# Side-chain choices in a nanobody against a transcriptional regulator

The target was a transcriptional regulator, or possibly one domain of it: MKNDVPNRREAAGLSQGELAEEVGVTRQTINAIERERYDPSLELAFELADHFDCRIEDLFEPELDGNGSEP

The starting binder was a nanobody (VHH) of 123 residues: QWQLVESGGGLVQAGGSLRLSCTASGFDFDEEYMGWYRQTAGNEREWVAFITSLGLKFYADSVKGRFTISRDNAKNTVYLQMNSLKPEDTAVYYCAAIFRKRIGGRRTNYTYWGQGTPVTVSS

The two are predicted to dock like this:
């Protein structure tokens, strides 16, 4: 899932480890989200949005169906 | 004064499918997130899926690839298409509307629950 977490984290001056502590997960979880290898749970998506004071839709994008990739 | 009405539950064989519907009535949700939860006897409610107002979809790991959430904003209705059902999917399924409101510079979640619709998956 495409996301803006790395840009917002860097704008806030946070390491992946520091963000992970703020939202109650491991650094590996933050890295996996930023690398699009893991989609966040409902709770984590809300916690990230609260941390960055934005909406979930401001952080995450739907998969781009315009690529014609729907199987 | 929101009202959420679930429907579509019932008894189904393992490997079968059901489609749940949840119709919201009341005032418009501007920033509503809609979701499905489920609960087995003696356990806490478990999140299953949710969908944002823009159609972004999230699923619990246990249902990924089998369940699909969707919404029809013209009808104020959210759906849960449940495929490849397993006995462990047996639960009461609850529709939820989640409204986030800024209070004192902080966002707070308000969750509204439906009455639930029972789903039984037999082997």
């Amino acid at each position: 899932m495409k996301n803006d977490v790395p840009n917002r984290r860097e704008a806030a001056g946070l390491s992946q480890g520091e963000l992970a502590e703020e939202v109650g997960v491991t650094r590996q979880t933050i890295n996996a989200i930023e690398r699009e290898r893991y989609d966040p749970s409902l709770e984590l998506a809300f916690e990230l949005a609260d941390h960055f004071d934005c909406r979930i839709e401001d952080l995450f994008e739907p998969e781009l169906d315009g690529n014609g990739s729907e199987p | 004064q929101w009202q959420l009405v679930e429907s579509g539950g019932g008894l189904v064989q393992a490997g079968g499918s059901l489609r749940l519907s949840c119709t919201a009535s009341g005032f418009d949700f501007d920033e509503e997130y809609m979701g499905w939860y489920r609960q087995t006897a003696g356990n806490e409610r478990e999140w299953v899926a949710f969908i944002t107002s823009l159609g972004l979809k999230f699923y619990a790991d246990s249902v990924k690839g089998r369940f699909t959430i969707s919404r029809d904003n013209a009808k104020n209705t959210v759906y849960l298409q449940m495929n490849s059902l397993k006995p462990e999917d047996t639960a009461v399924y609850y529709c939820a509307a989640i409204f986030r409101k800024r209070i004192g510079g902080r966002r707070t979640n308000y969750t509204y629950w439906g009455q639930g619709t029972p789903v039984t998956v037999s082997s």

The site on the target combined helical residues, including L42, F46, D50, I56 and E57, with loop residues such as M1, Y38, P40, R55, F60 and P62. Positions are numbered sequentially along each chain, not by an antibody scheme, and the binder's three variable loops are called CDR1, CDR2 and CDR3.

Each mutant was made from the best design so far, the incumbent, and compared with it. However plausible they seem, all structures and binding effects here were computed rather than measured.

## The CDR2 turn and CDR3

The first mutant combined L to D at position 54, in CDR2, with R to K at position 100, in CDR3. The starting design could not be placed reliably on the target, so neither original residue had assignable contacts. Predicted binding was about the same, and the start remained the incumbent. The mutant's placement was also uncertain, leaving no structural explanation.

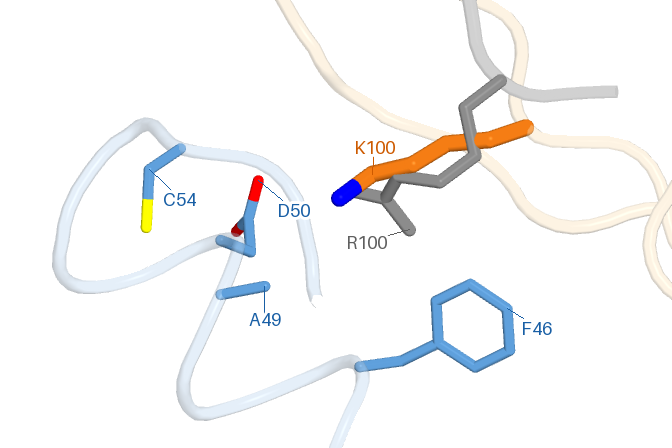
R to K at position 100, with the old side chain in gray, the new one in orange, and target F46, A49, D50 and C54 in blue. Each close-up shows one of several predicted models, with close polar atoms joined by dashes; the description keeps to bonds found in a majority of the models.

Next came S to D at position 53, another CDR2 residue with unknown contacts. This mutant was predicted to bind better and became the incumbent. The nanobody now had a defined position on the target, yet the aspartate formed no consistent contact there, so its contacts did not explain the gain.

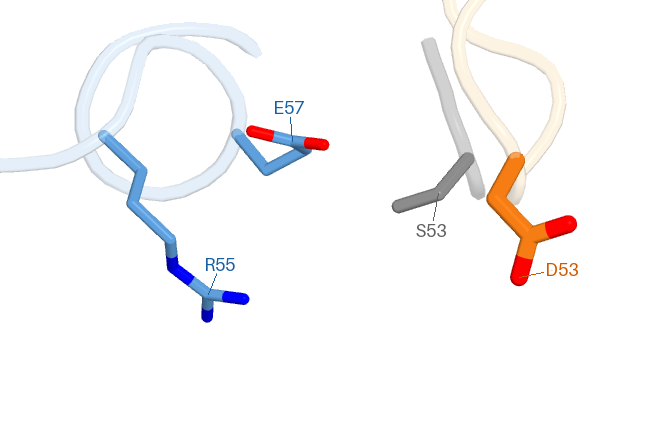
S to D at position 53, with target R55 and E57.

The mutation R to T at position 100 replaced an arginine that lay against target F46 and formed a salt bridge with target D50. It was predicted to destabilize the complex and was dropped. No reliable binding geometry emerged. A short side chain bearing a polar hydroxyl may have been a poor partner for the aromatic ring of F46.

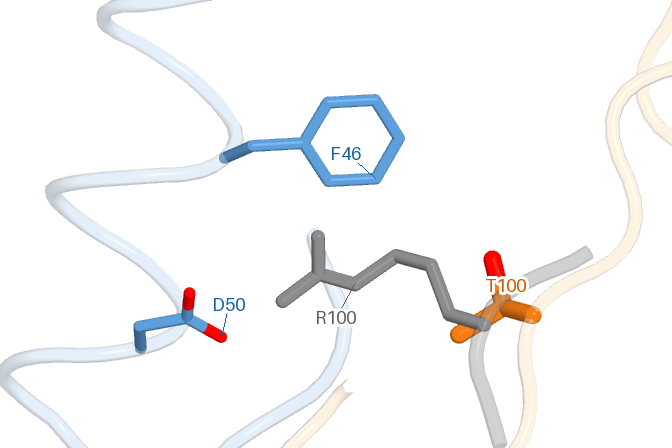
R to T at position 100, with target F46 and D50.

Further along CDR3, R to S at position 102 removed an arginine that paired with target D53. Binding was expected to be essentially unchanged, and the incumbent stayed. Serine found no lasting partner, suggesting that the salt bridge had contributed little. Charge pairs often repay little more than the cost of taking their groups out of water.

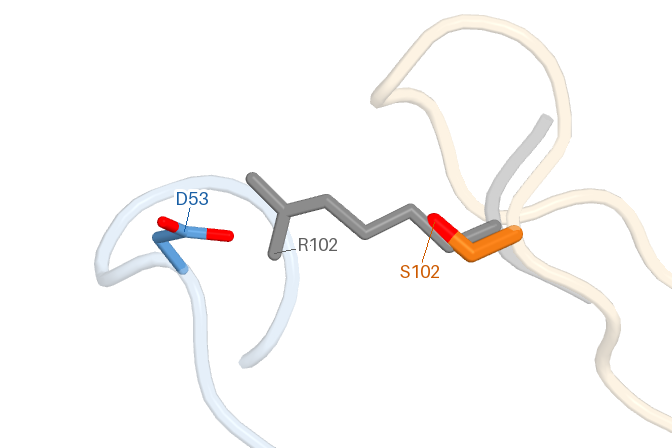
R to S at position 102, with target D53.

## CDR1, CDR2 and the charged edge

One mutant paired Y to N at position 33 with L to D at position 56. The CDR1 tyrosine had rested against target F46 and E57 and hydrogen-bonded to the latter, while the CDR2 leucine had contacted target M1, I56, F60, E61 and P62. The result was expected to be a much weaker binder and was discarded. It could not be placed with confidence. Putting a charge on a largely nonpolar patch was a plausible cause, as was losing the aromatic ring, but their effects could not be separated.

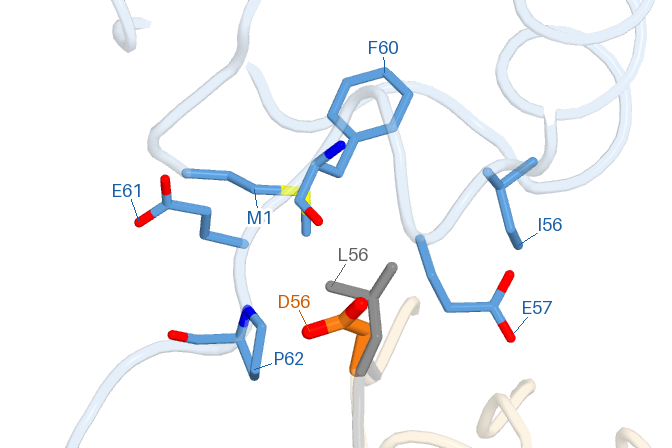
L to D at position 56, overlaid on the earlier design's pose, with target M1, I56, E57, F60, E61 and P62.

With R to N at position 102, the arginine that paired with target D53 was replaced again. Predicted binding hardly moved, so arginine was retained. Like serine, asparagine made no persistent contact, which supported the inference that this charge pair was dispensable.

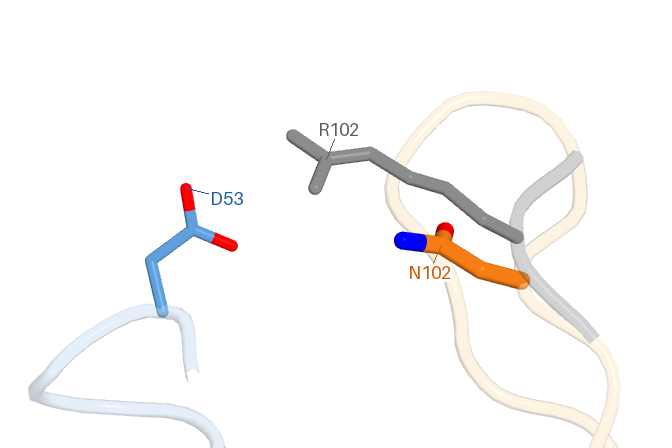
R to N at position 102, with target D53.

## CDR2 and CDR3 along the nonpolar surface

Two CDR2 mutations came together, G to Y at position 55 and F to L at position 58. The glycine had only grazed target P62, whereas the phenylalanine had pressed against target M1, P40, A45, I56 and F60. The pair was predicted to stabilize the complex greatly, and both were carried forward.

The new tyrosine brushed target P62 and P71, and the leucine settled against target M1, P40 and L42. Elsewhere, binder D61 gained contact with target Y38, and binder R107 gained a salt bridge to target D50. The smaller residue at 58 may have let the nanobody seat differently, although the credit could not be assigned to either mutation alone.

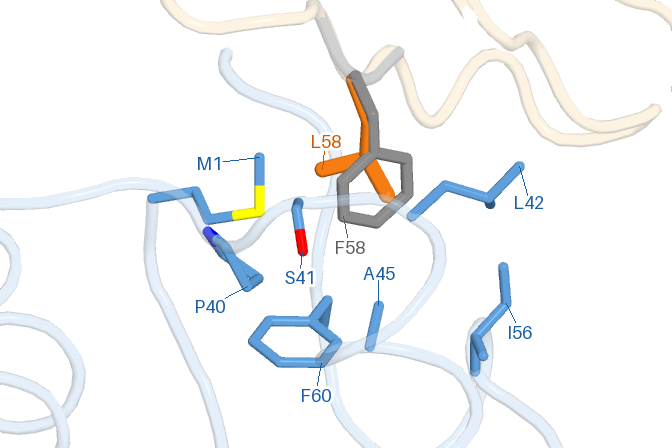
F to L at position 58, with target M1, P40, L42, A45, I56 and F60.

The next mutant carried L to I at position 54 and R to V at position 100. The leucine had leaned on target E57, and the arginine had engaged target F46 and D50. Expected to be a stronger binder, this mutant took over as incumbent.

Isoleucine kept the E57 contact and valine kept the F46 contact, but the salt bridge from position 100 was gone. So were the contact of binder T52 with target I56 and the bridge from binder R107 to target D53. Valine resembles threonine with a methyl in place of the hydroxyl, so nonpolar contact with F46 may have mattered more than charge here. The accompanying mutation and the different background kept that reading tentative.

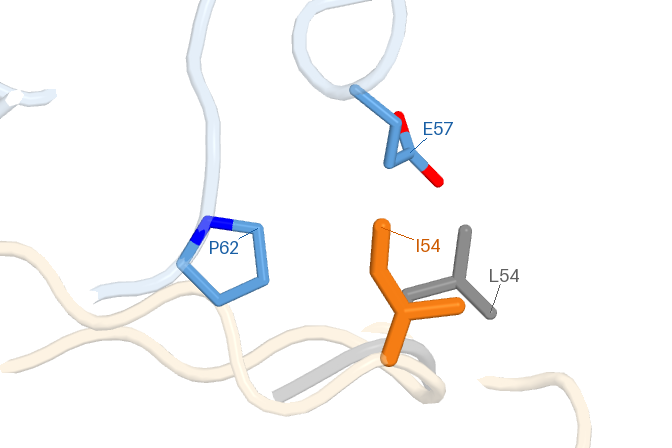
L to I at position 54, with target E57 and P62.

I to Y at position 54 was then combined with N to F at position 109, in CDR3. The isoleucine had sat against target E57, and the asparagine had scarcely reached target F46. This mutant was predicted to bind far worse and was set aside. The phenylalanine made fuller contact with F46, but the tyrosine only skimmed target R55, E57 and P62. Either ring might have been too bulky for its surroundings.

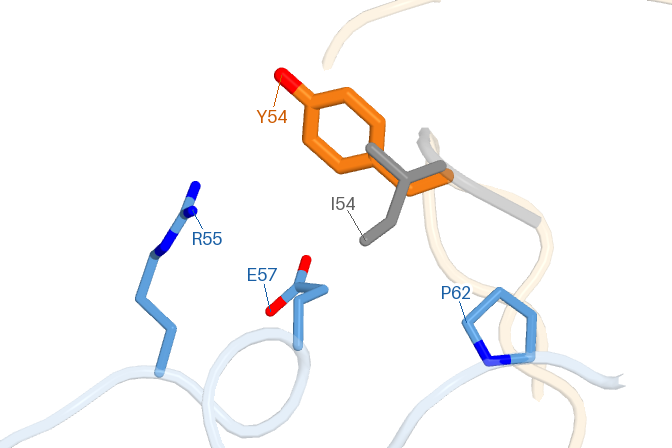
I to Y at position 54, with target R55, E57 and P62.

On its own, L to I at position 56 reshaped the binder side chain touching target M1, I56, F60 and P62. The mutation was predicted to stabilize the complex and was kept. Isoleucine preserved all those contacts and added target E57. Because the two residues are isomers, the gain probably came from shape, with branching nearer the backbone fitting this surface more closely.

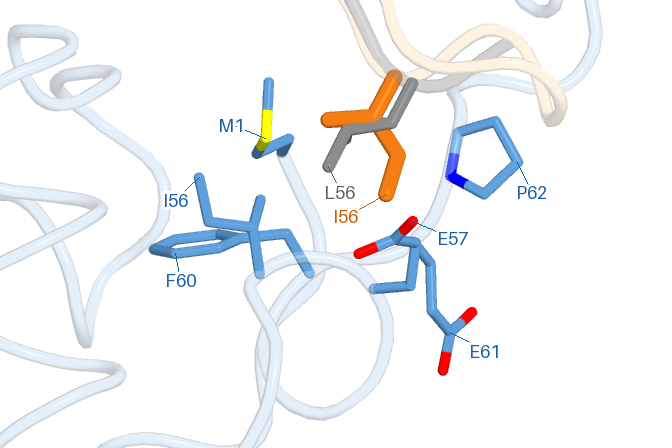
L to I at binder position 56, with target M1, I56, E57, F60, E61 and P62.

Y to G at position 55 and I to L at position 56 restored two earlier residues. The tyrosine had lightly touched target P62, and the isoleucine had covered target M1, I56, E57, F60 and P62. A weaker binder was expected, and the incumbent stood. Glycine still grazed P62 and binder I54 gained contact with it, but leucine lost target E57. Undoing the previous gain could have accounted for the result, leaving the tyrosine's role unresolved.

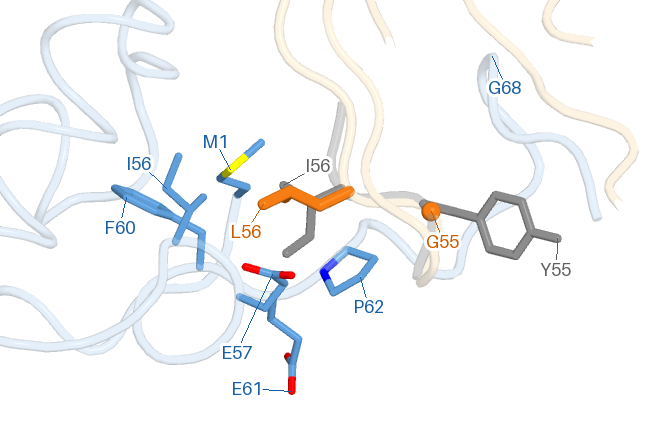
Y to G at position 55 and I to L at position 56, with target M1, I56, E57, F60 and P62.

## Around target L42 and F46

In CDR1, Y to F at position 33 removed only the hydroxyl from a residue that contacted target F46 and hydrogen-bonded to target E57. The mutant was predicted to bind worse, so tyrosine stayed. Phenylalanine still lay against E57 but lost the hydrogen bond and the F46 contact, and binder F50 lost contact with target I56. The hydroxyl probably both bonded to the target and held the ring in position.

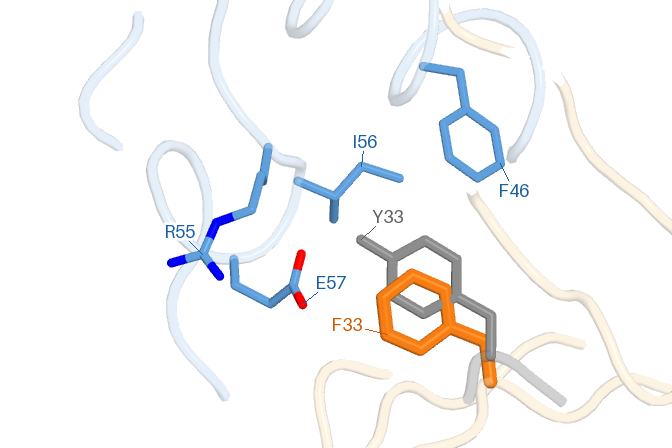
Y to F at position 33, with target F46, R55, I56 and E57.

F to W at position 50 came with L to E at position 58, both in CDR2. The phenylalanine had touched target L42 and I56, and the leucine target M1, P40 and L42. Together the mutations were predicted to destabilize the complex severely, and neither was kept. The mutant had no dependable placement. Crowding by the larger ring, a charge among nonpolar residues, or both could have been responsible.

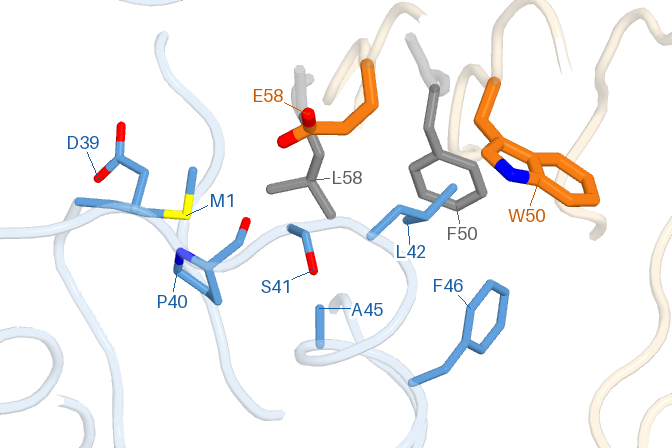
F to W at position 50 and L to E at position 58, with target M1, P40, L42, A45 and F46.

A single mutation, F to L at position 50, replaced the same ring spanning target L42 and I56. This was expected to give a weaker binder and was not adopted. Leucine reached only L42, suggesting that the ring's length and broad face helped it cover both residues.

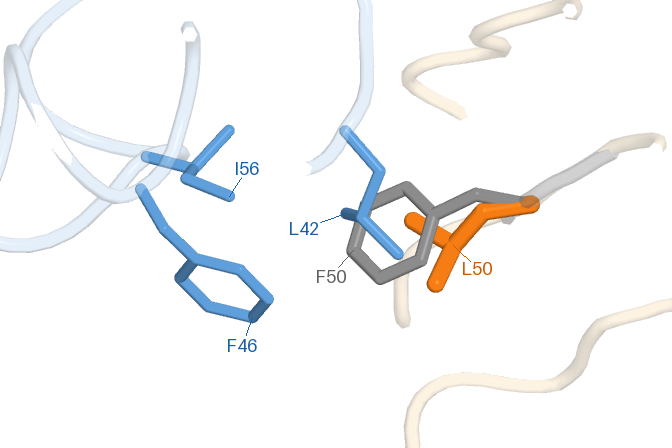
F to L at position 50, with target L42, F46 and I56.

Another pairing was F to I at position 50 with L to H at position 58, altering the residues that together covered target M1, P40, L42 and I56. It was predicted to bind much worse, and the incumbent held. The binding geometry was too uncertain to assign contacts. Isoleucine may have lacked reach, as leucine seemed to, and polar histidine may have suited the nonpolar patch poorly, but neither was tested alone.

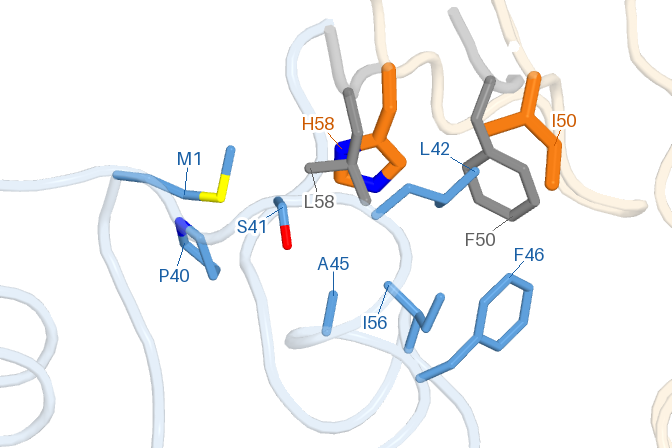
F to I at position 50 and L to H at position 58, with target M1, P40, L42, F46 and I56.

Near the base of CDR3, I to Y at position 98 enlarged a residue that made only glancing contact with target L42 and F46. The mutation was predicted to destabilize the complex markedly and was rejected.

Tyrosine lay firmly against both residues, and binder F50 gained contact with F46. However, binder D61 lost its packing against target Y38, binder V100 lost F46, and binder R102 lost the salt bridge it had by then formed with target D50. The larger ring seemed to have made local contacts at the cost of displacing other parts of the interface.

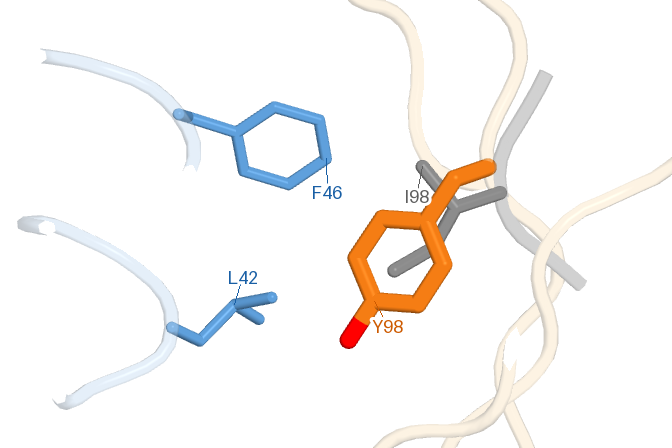
I to Y at position 98, with target L42 and F46.

L to I at position 58 moved the branch point of the side chain resting on target M1, P40 and L42. The mutant was expected to be a weaker binder, so leucine remained. Isoleucine kept M1 and L42 but lost P40. Although binder F50 gained target F46, binder K64 lost its hydrogen bond to the backbone of target D39, and binder R102 its bridge to target D50. The swap favored at position 56 apparently gave a poorer fit here.

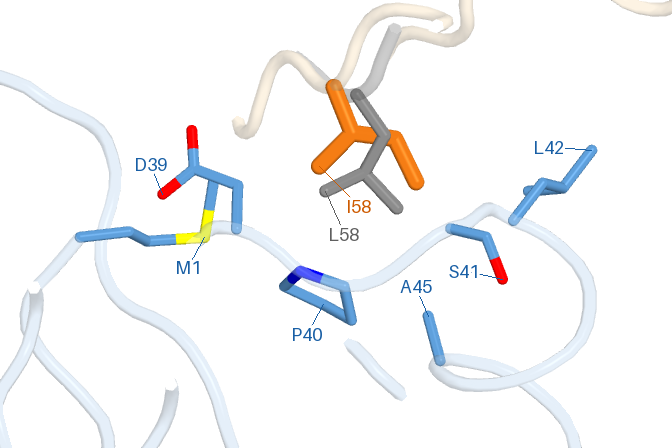
L to I at position 58, with target M1, D39, P40, S41, L42 and A45.

## The flanks at target P62 and D50

Y to G at position 55 was paired with N to E at position 109. The old residues had made only faint contact, with target P62 and F46 respectively. The mutant was predicted to bind worse and was not retained. Both faint contacts persisted, so they did not explain the loss. Glycine might have loosened CDR2, or glutamate might have been unwelcome near an acidic target.

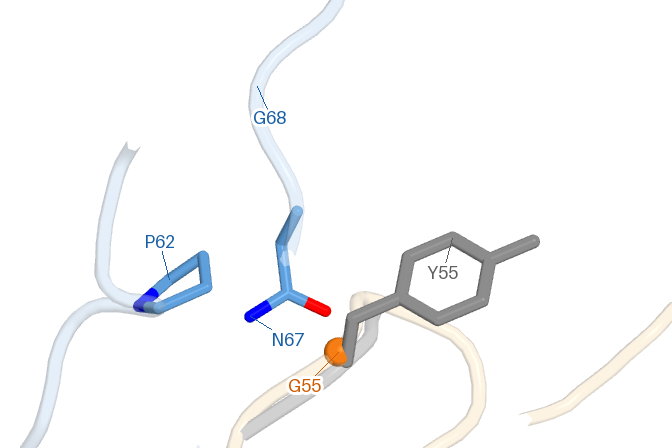
Y to G at position 55, with target P62, N67 and G68.

Within CDR3, I to M at position 98 accompanied R to G at position 107. The isoleucine had brushed target L42 and F46, while the arginine had lain across target F46 and D50, forming a salt bridge with the latter. A far weaker binder was expected, and the incumbent was kept.

Methionine grazed only L42, and glycine made no stable contact. Binder F50 gained F46, but binder R102 lost its bridge to target D50. Losing the arginine's combined packing and charge was a likely cause, though methionine could have contributed.

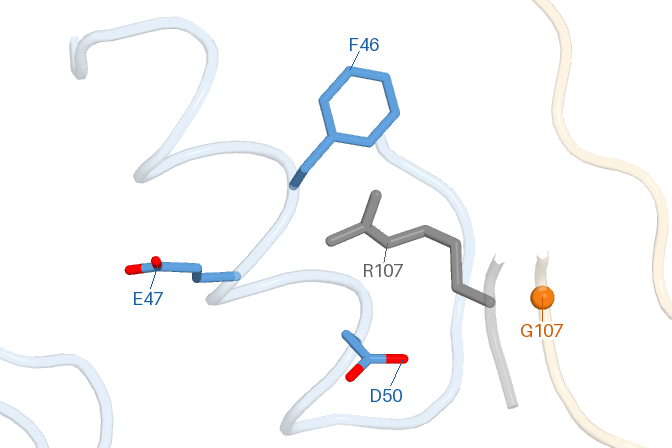
R to G at position 107, with target F46, E47 and D50.

## The whole interface

The best design arose from the tenth mutant and was predicted to bind far better than the start. It carried S to D at position 53, L to I at 54, G to Y at 55, L to I at 56, F to L at 58 and R to V at 100.

Its sequence was: QWQLVESGGGLVQAGGSLRLSCTASGFDFDEEYMGWYRQTAGNEREWVAFITDIYIKLYADSVKGRFTISRDNAKNTVYLQMNSLKPEDTAVYYCAAIFVKRIGGRRTNYTYWGQGTPVTVSS

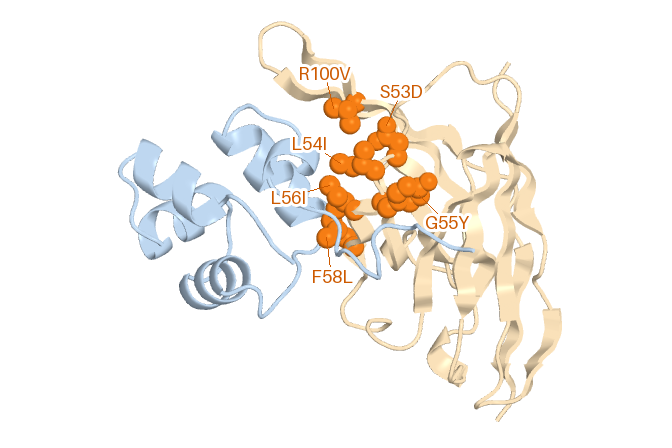
The final complex, with the target in pale blue, the binder in pale orange, and side chains that differ from the start as orange spheres.

In this confidently modelled interface, the predictions favored a closely fitted nonpolar center. That meant binder phenylalanine at 50 across target L42 and I56, isoleucine at 56 on the patch around target F60, and leucine at 58 against target M1, P40 and L42. Tyrosine at 33 supplied a ring for target F46 and a hydroxyl for target E57. Isoleucine at 54, tyrosine at 55 and valine at 100 were favored only within paired mutations, while aspartate at 53 helped for unexplained reasons, despite ending up near the like charge of target E57.

Polar contacts surrounded that center. Binder R107 and R102 paired with target D50, although R102 had been replaceable earlier. Never varied were binder E31, paired with target R55, and the framework residues W47, D61 and K64, which met the target from Y38 to L42.

The predictions disfavored losing the hydroxyl at binder position 33, shrinking 50, and placing tyrosine at 98 or threonine at 100. Less directly, paired mutations argued against charged or polar residues at 56 and 58, rings at 54 and 109 together, and removing R107. Overall, they favored side chains whose shape fitted the local surface without costing the binder its hold across the rest of the site.